# Designing a minibinder against a plant glucan endo-1,3-beta-glucosidase

The target is glucan endo-1,3-beta-glucosidase 4 isoform X1 from Petrosaviidae, possibly just one domain of the protein. Its site combines a largely hydrophobic helix with short strands and loops bearing several acidic residues.

Target sequence: MHIQILGNNQTNLGRPPETDKMSSVRSRVLPSLLLFMLISLGSADGADLGRQWCIADEQATDELLQQALDWACGVGGADCRMIQPNKPCYLPNTLKDHASFAFNSYWQKFKNKGGSCYFSAAAMVTDLNPSHGSCQFESVP

The binder has 82 residues and two main helices.

Starting design: LKLSPGELKELKAFYPKQLRLFGWQIGTLERRLDEANRAAANGDNSDANKARQRELIRQIAKTKAKRAAFIAFMTAFFKSQE

Folding the sequences together gives this model.
Amino acid sequence: MHIQILGNNQTNLGRPPETDKMSSVRSRVLPSLLLFMLISLGSADGADLGRQWCIADEQATDELLQQALDWACGVGGADCRMIQPNKPCYLPNTLKDHASFAFNSYWQKFKNKGGSCYFSAAAMVTDLNPSHGSCQFESVP
Amino acid sequence: LKLSPGELKELKAFYPKQLRLFGWQIGTLERRLDEANRAAANGDNSDANKARQRELIRQIAKTKAKRAAFIAFMTAFFKSQE
Repeated sequence: MHIQILGNNQTNLGRPPETDKMSSVRSRVLPSLLLFMLISLGSADGADLGRQWCIADEQATDELLQQALDWACGVGGADCRMIQPNKPCYLPNTLKDHASFAFNSYWQKFKNKGGSCYFSAAAMVTDLNPSHGSCQFESVP
Repeated sequence: LKLSPGELKELKAFYPKQLRLFGWQIGTLERRLDEANRAAANGDNSDANKARQRELIRQIAKTKAKRAAFIAFMTAFFKSQE
């Protein structure tokens, strides 16, 4: 079960968290990791080249997921009609699956406009398409 | 290449999250393969289901190989920082 909360402009709930945390680790280590991965693994994954999705972290607490879901569905502007009863993304009826859909709906809309897949560390970016059954997760280039 | 203590701390925090992501990906693919295998056990011997089984097996193996390479690289890198 989840609750949509609207109309609160408080700092943490009413805005996406910090953009991608750009640390010196990223600038010093990630280029070497990327080169190693390209050399070791060959070409990128098949038909989903460059496509990514934002999903809930398995270790996020229910309290954090509920707060982030409410933000995404409310001021975040995710299309949360799809996770309502009798809609394609309602089942499985779990907070994690509903949050994953909402996080991705938000991120696909706003990733090129400063939005992030952070959600107070409750989200992860994946290159595995999370769509299932009639529930289709968007992926915008 | 030597990282500062702060940089190393950040990388050490990234490592378990990336491992959880690999775990989620592998688990998801394995559940899909189990569904396709059960369909085959119940008589779905279509070329479509056989192709789905083969592709899922390939994806699982590739994702496990990515995880193993990631673990090996990061283990060696952390050791180089001691």

All structures and outcomes here are computed, and none has been tested experimentally. Each mutant is compared with the parent sequence, meaning the best design so far.

## 1. What does Arg32Ser do?

Result: The mutation is expected to reduce affinity sharply. In the parent sequence, Arg32 on the binder's first helix hydrogen-bonds to the backbone of target Asn129 and Ser131. Serine is probably too short to reach that loop, and the mutant cannot be placed reliably on the target.

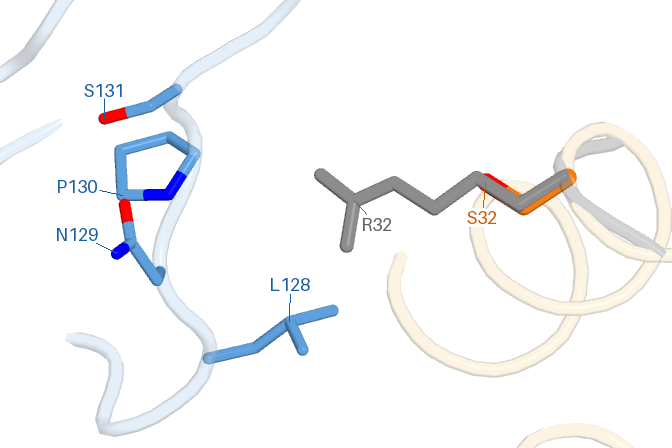
Arg32Ser overlaid on the parent pose near target Asn129 and Ser131, with the old side chain gray, the new one orange and target residues blue. Here and below, any dashes link polar atoms that lie close in one sampled model; the text follows the consensus of the predictions, so the two can differ.

## 2. How does Arg20Gln fare?

Result: A large predicted loss. Arg20, also on the first helix, forms a salt bridge with target Asp57 and rests against target Gln59. Glutamine stays polar but gives up the positive charge, which may explain why no dependable binding mode emerges.

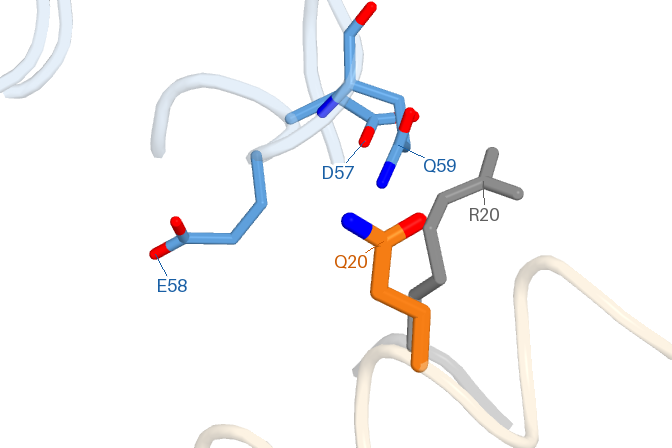
Arg20Gln overlaid on the parent pose beside target Asp57, Glu58 and Gln59.

## 3. What is the effect of Phe77Arg?

Result: It is predicted to be tolerated, with no real gain. Phe77, late in the second helix, only grazes target Val29, and arginine finds no lasting partner. The binder shifts, bringing its Glu7 against Val29, which perhaps compensates. The parent sequence stays.

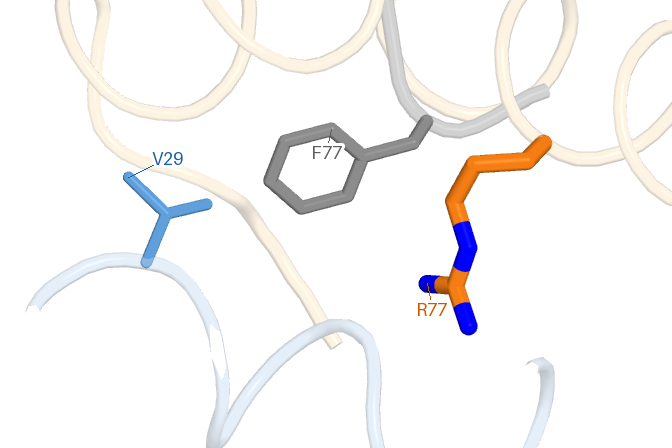
Phe77Arg near target Val29.

## 4. What happens with Arg32Tyr?

Result: The mutant underperforms badly in silico, and its placement is uncertain. Tyrosine is large and can donate a hydrogen bond, but its rigid ring seems a poor substitute for arginine's flexible reach to the backbone of target Asn129 and Ser131.

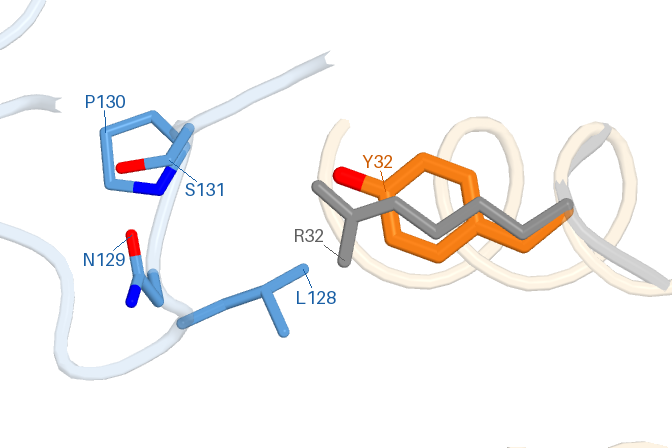
Arg32Tyr overlaid on the parent pose beside target residues Leu128 to Ser131.

## 5. How do Arg20Thr, Leu21Lys and Gln25Leu fare together?

Result: The trio is predicted to be severely damaging, leaving no trustworthy model of the complex. Threonine cannot keep Arg20's salt bridge to target Asp57. Lysine puts a charge where Leu21 lies against target Met124 and Thr126, and leucine cannot make Gln25's hydrogen bonds to target Thr126 and Asp127. Any of these could contribute.

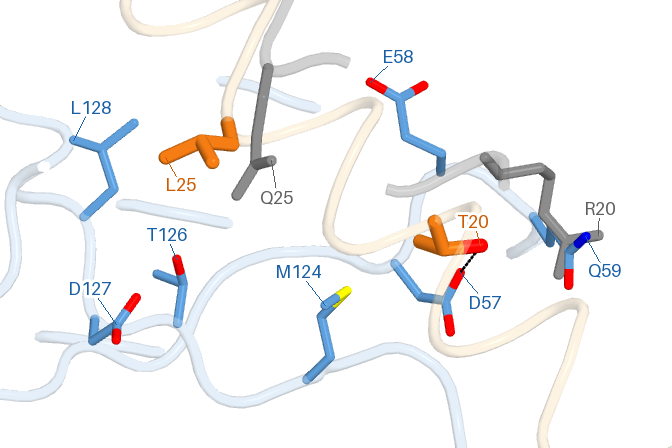
Arg20Thr and Gln25Leu with target Asp57, Gln59, Thr126 and Asp127.

## 6. What does Lys12Arg do?

Result: Predicted affinity is essentially unchanged. Position 12 is on the first helix, but neither side chain engages the target consistently, so the exchange of one positive residue for another has little to act on. It is not carried forward.

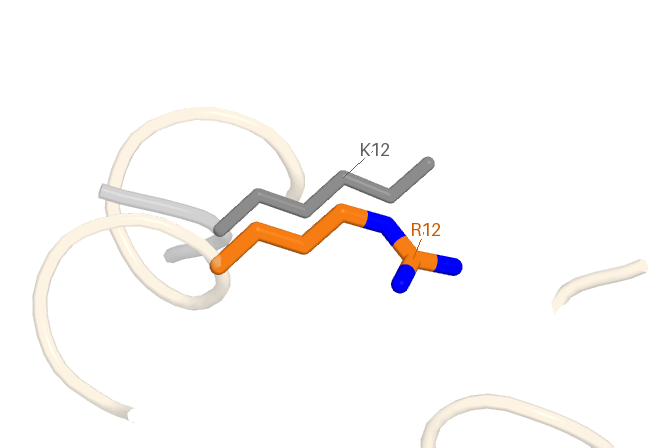
Lys12Arg, with no target residue close enough to be drawn.

## 7. How does Arg32Phe compare?

Result: Another large predicted loss, with no reliable pose. Phenylalanine has no side-chain donor for the backbone of target Asn129 and Ser131. Together with serine and tyrosine, it suggests that neither polarity nor bulk suffices here, and that arginine's long, positive, hydrogen-bonding side chain matters.

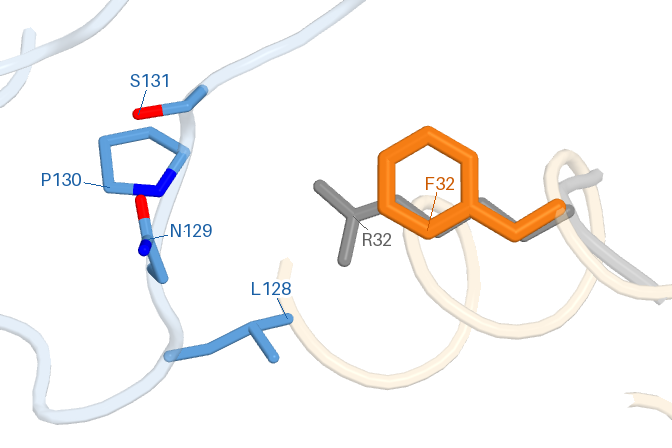
Arg32Phe overlaid on the parent pose near target Asn129, Pro130 and Ser131.

## 8. What comes of Leu3Phe, Glu7Leu and Arg20Phe?

Result: The combination is expected to reduce affinity greatly, and no convincing pose is found. Leu3, in the binder's opening loop, normally touches target Val29. Glu7, on the first helix, hydrogen-bonds to target Ser24 and pairs with target Arg28, neither of which a leucine side chain can do. Arg20's bridge to target Asp57 goes too, so the blame cannot be assigned to one mutation.

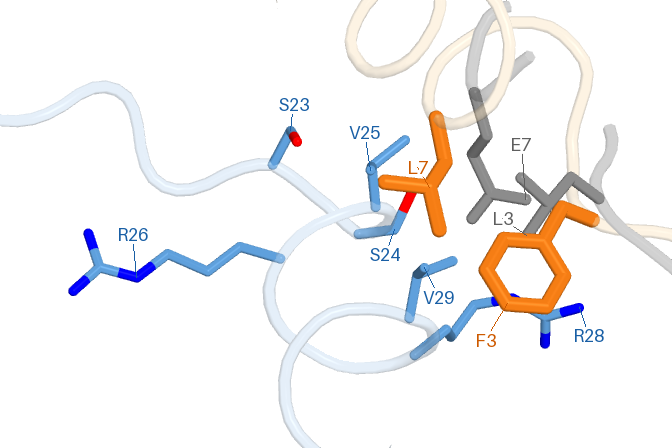
Glu7Leu and Leu3Phe overlaid on the parent pose near target Ser24, Val25, Arg28 and Val29.

## 9. What is the effect of Gln25Arg?

Result: The mutation is expected to enhance affinity, and the mutant becomes the parent sequence. Gln25, midway along the first helix, hydrogen-bonds to target Thr126 and Asp127. Arginine instead forms a salt bridge with Asp127, keeps the contact with target Leu128, and reaches target Ala44 and the backbone of Asp45. A positive charge plausibly suits this acidic neighborhood.

The pose also shifts. Binder Arg20 gains contact with target Glu58 and a hydrogen bond to target Gln59, and the binder's own Gln59 meets target Asp45. Binder Arg32 loses its bond to target Ser131.

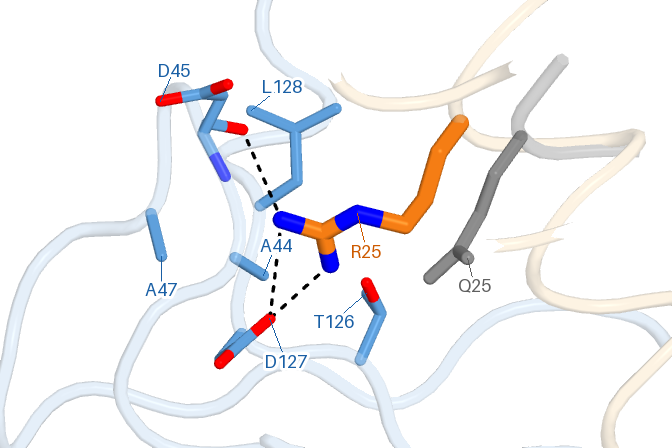
Gln25Arg with target Ala44, Asp45, Asp127 and Leu128.

## 10. How do Arg25Lys, Arg58Gln and Lys62Leu fare together?

Result: The mutant outperforms the parent sequence in silico, and all three mutations are carried forward. Lys25 retains the salt bridge to target Asp127 and the contact with Leu128, but no longer reaches target Ala44 or Asp45. On the second helix, Arg58 and Lys62 both give up salt bridges to Asp45. Gln58 has no steady partner, and Leu62 just brushes target Gly42.

These local losses do not explain the gain. The binder does resettle, with its Leu11, Phe14 and Leu21 gaining contact with target Val25, Met22 and Thr126 respectively, while its Arg20 leaves target Glu58 and its Lys66 loses a bond to target Ser43. Better packing along the first helix may be responsible, but no single mutation can be credited.

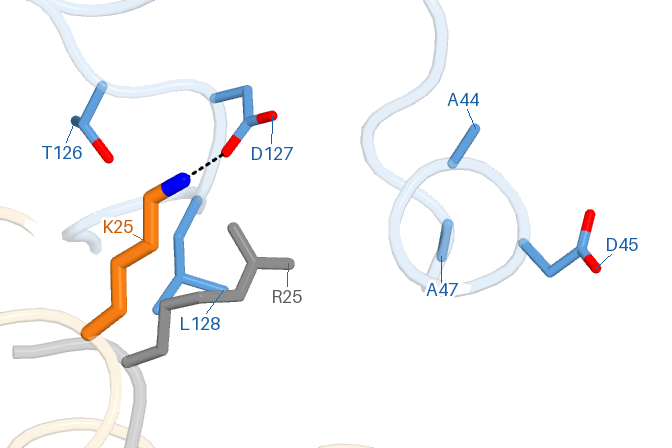
Arg25Lys with target Ala44, Asp45, Asp127 and Leu128.

## 11. What does Leu21Val do?

Result: It is predicted to be advantageous, and Val21 joins the parent sequence. Both side chains sit against the target strand at Met124 and Thr126, so the contacts do not account for the difference. The smaller hydrophobic residue may simply fit more comfortably.

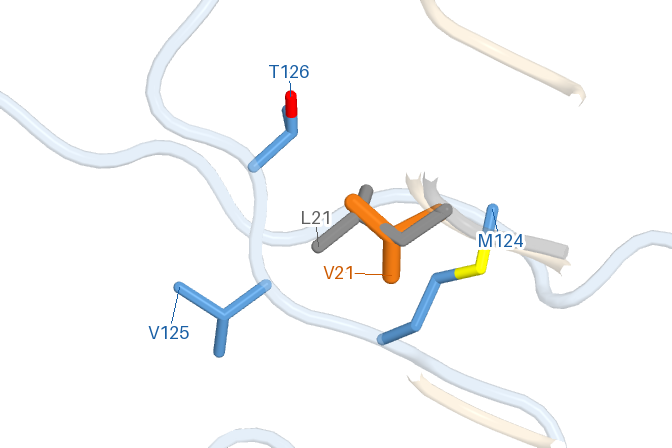
Leu21Val against target Met124, Val125 and Thr126.

## 12. What happens with Lys2His?

Result: The mutant performs about the same in silico and is not kept. Lys2, in the opening loop, hydrogen-bonds through its backbone to target Arg28, whereas histidine makes no persistent contact. Binder Glu10 and Phe14 also lose touch with target Lys21 and Met22 respectively, suggesting some slack at this end of the interface.

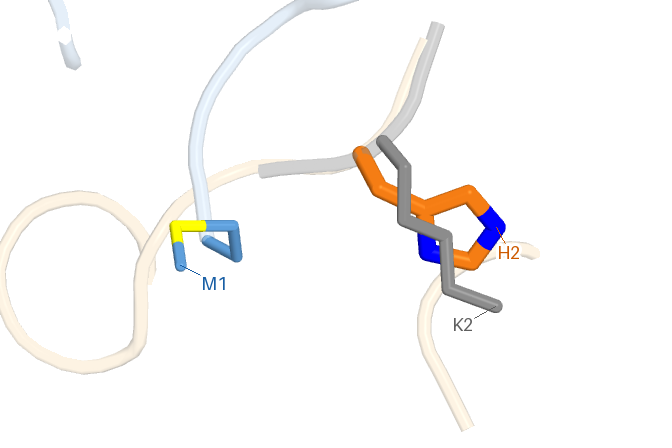
Lys2His near target Met1.

## 13. How does Lys66Trp compare?

Result: It is predicted to be tolerated but no better, so lysine stays. On the second helix, Lys66 lies against target Met37 and Leu41, hydrogen-bonds to the backbone of target Gly42 and pairs with target Asp45. Tryptophan contacts only target Leu38 and Leu41. Its broad hydrophobic surface may offset the lost polar interactions.

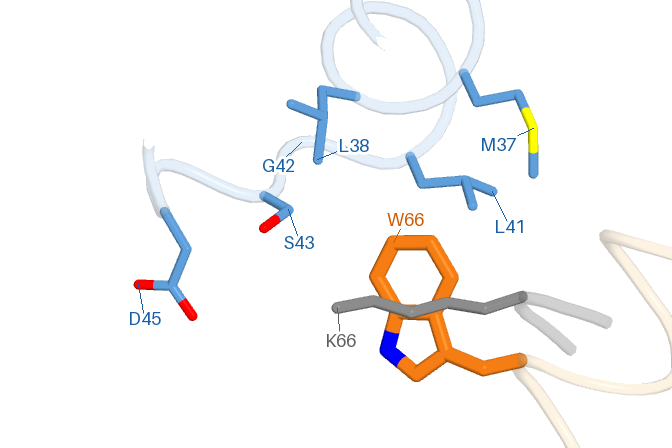
Lys66Trp with target Met37, Leu38, Leu41, Gly42 and Asp45.

## 14. What comes of Gly23His, Trp24Ile and Leu62Met?

Result: A large predicted loss, with the binder's placement left in doubt. Gly23 has no regular partner, and Leu62 now lies against target Ala44 and Asp45. Trp24, on the first helix, spreads across target Ile55, Glu58, Met124, Thr126, Leu128 and Pro130. Isoleucine is unlikely to cover that surface, making it the main suspect, though it is not tested alone.

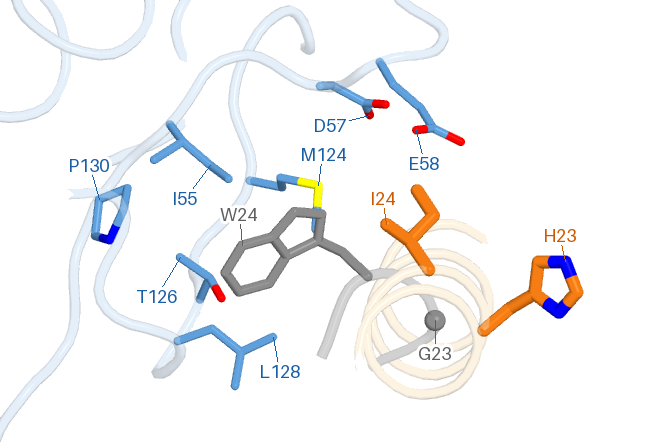
Trp24Ile and Gly23His with target Ile55, Glu58, Met124, Thr126, Leu128 and Pro130.

## 15. What is the effect of Ala65Gln?

Result: The predicted effect is neutral, and the parent sequence stands. Ala65, on the second helix, scarcely reaches target Leu41. The longer glutamine makes fuller contact, but its polar amide probably has little to offer a leucine.

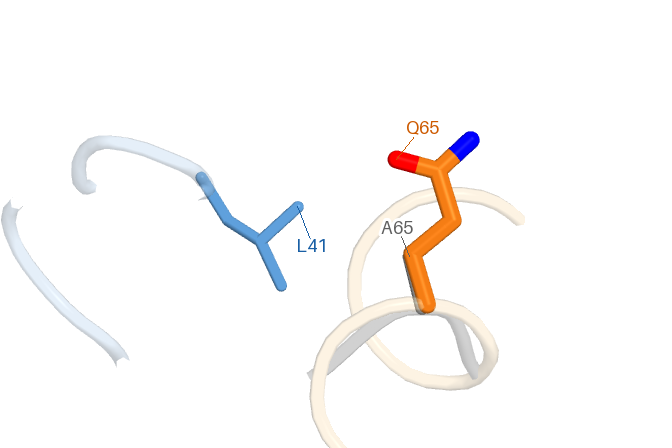
Ala65Gln beside target Leu41.

## 16. How do Leu1Lys, Glu10Asp and Arg32Glu fare together?

Result: They are predicted to be highly damaging, and the complex cannot be modelled with confidence. Leu1, at the binder's tip, only skims target Arg28 and Val29. Aspartate shortens Glu10, which touches target Lys21 and Met22. Glutamate reverses the charge of Arg32 and cannot donate its hydrogen bonds to the backbone of target Asn129 and Ser131. The earlier single mutants point to this last change, without clearing the others.

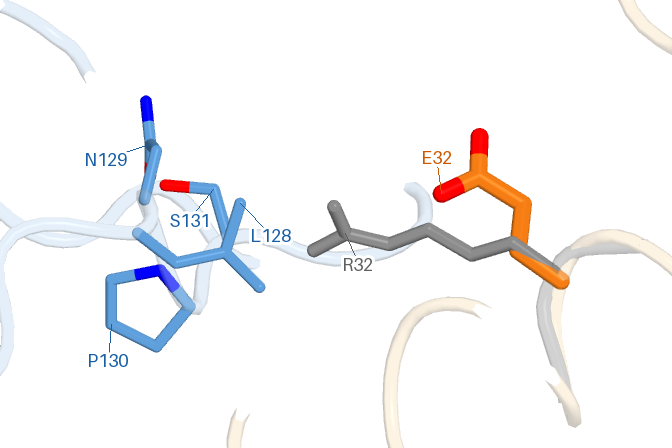
Arg32Glu overlaid on the parent pose near target Asn129 and Ser131.

## What this target wants from a binder

The best design is mutant 11, which differs from the start by Leu21Val, Gln25Lys, Arg58Gln and Lys62Leu. It far outperforms the starting design in silico, and its interface is predicted with confidence.

Final design: LKLSPGELKELKAFYPKQLRVFGWKIGTLERRLDEANRAAANGDNSDANKARQRELIQQIALTKAKRAAFIAFMTAFFKSQE

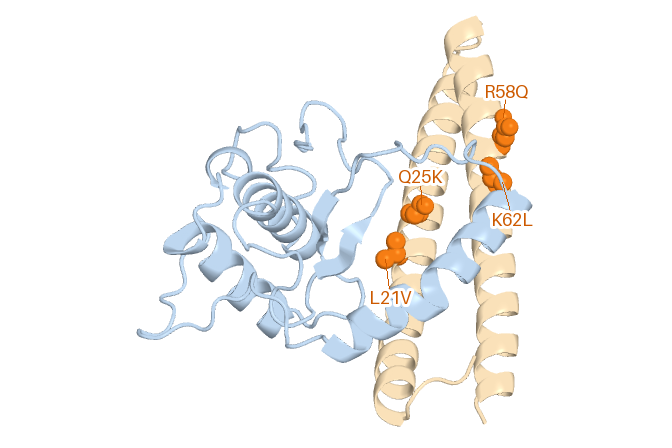
The final complex, with the target pale blue, the binder pale orange and side chains that differ from the start as orange spheres.

The predictions favor a first helix with long, positive side chains around a hydrophobic center. Binder Lys17 and Arg20 pair with target Asp57, lysine or arginine at 25 pairs with target Asp127, and Arg32 reaches the backbone of target Asn129 and Ser131. Between them, Trp24 covers a broad patch, and a compact valine at 21 suits target Met124 and Thr126.

The target's helix is met mostly by hydrophobic binder residues, including Leu3, Leu11, Phe14, Phe70 and Phe73, along with Glu7's salt bridge to target Arg28. The changes tried at binder positions 2, 12, 65, 66 and 77 make little predicted difference, and the salt bridges from 58 and 62 appear dispensable.

Above all, the predictions argue against replacing Arg20 or Arg32. Shrinking Trp24, making Glu7 or position 25 hydrophobic, and putting a charge at 21 also look risky, although that evidence comes only from combined mutations.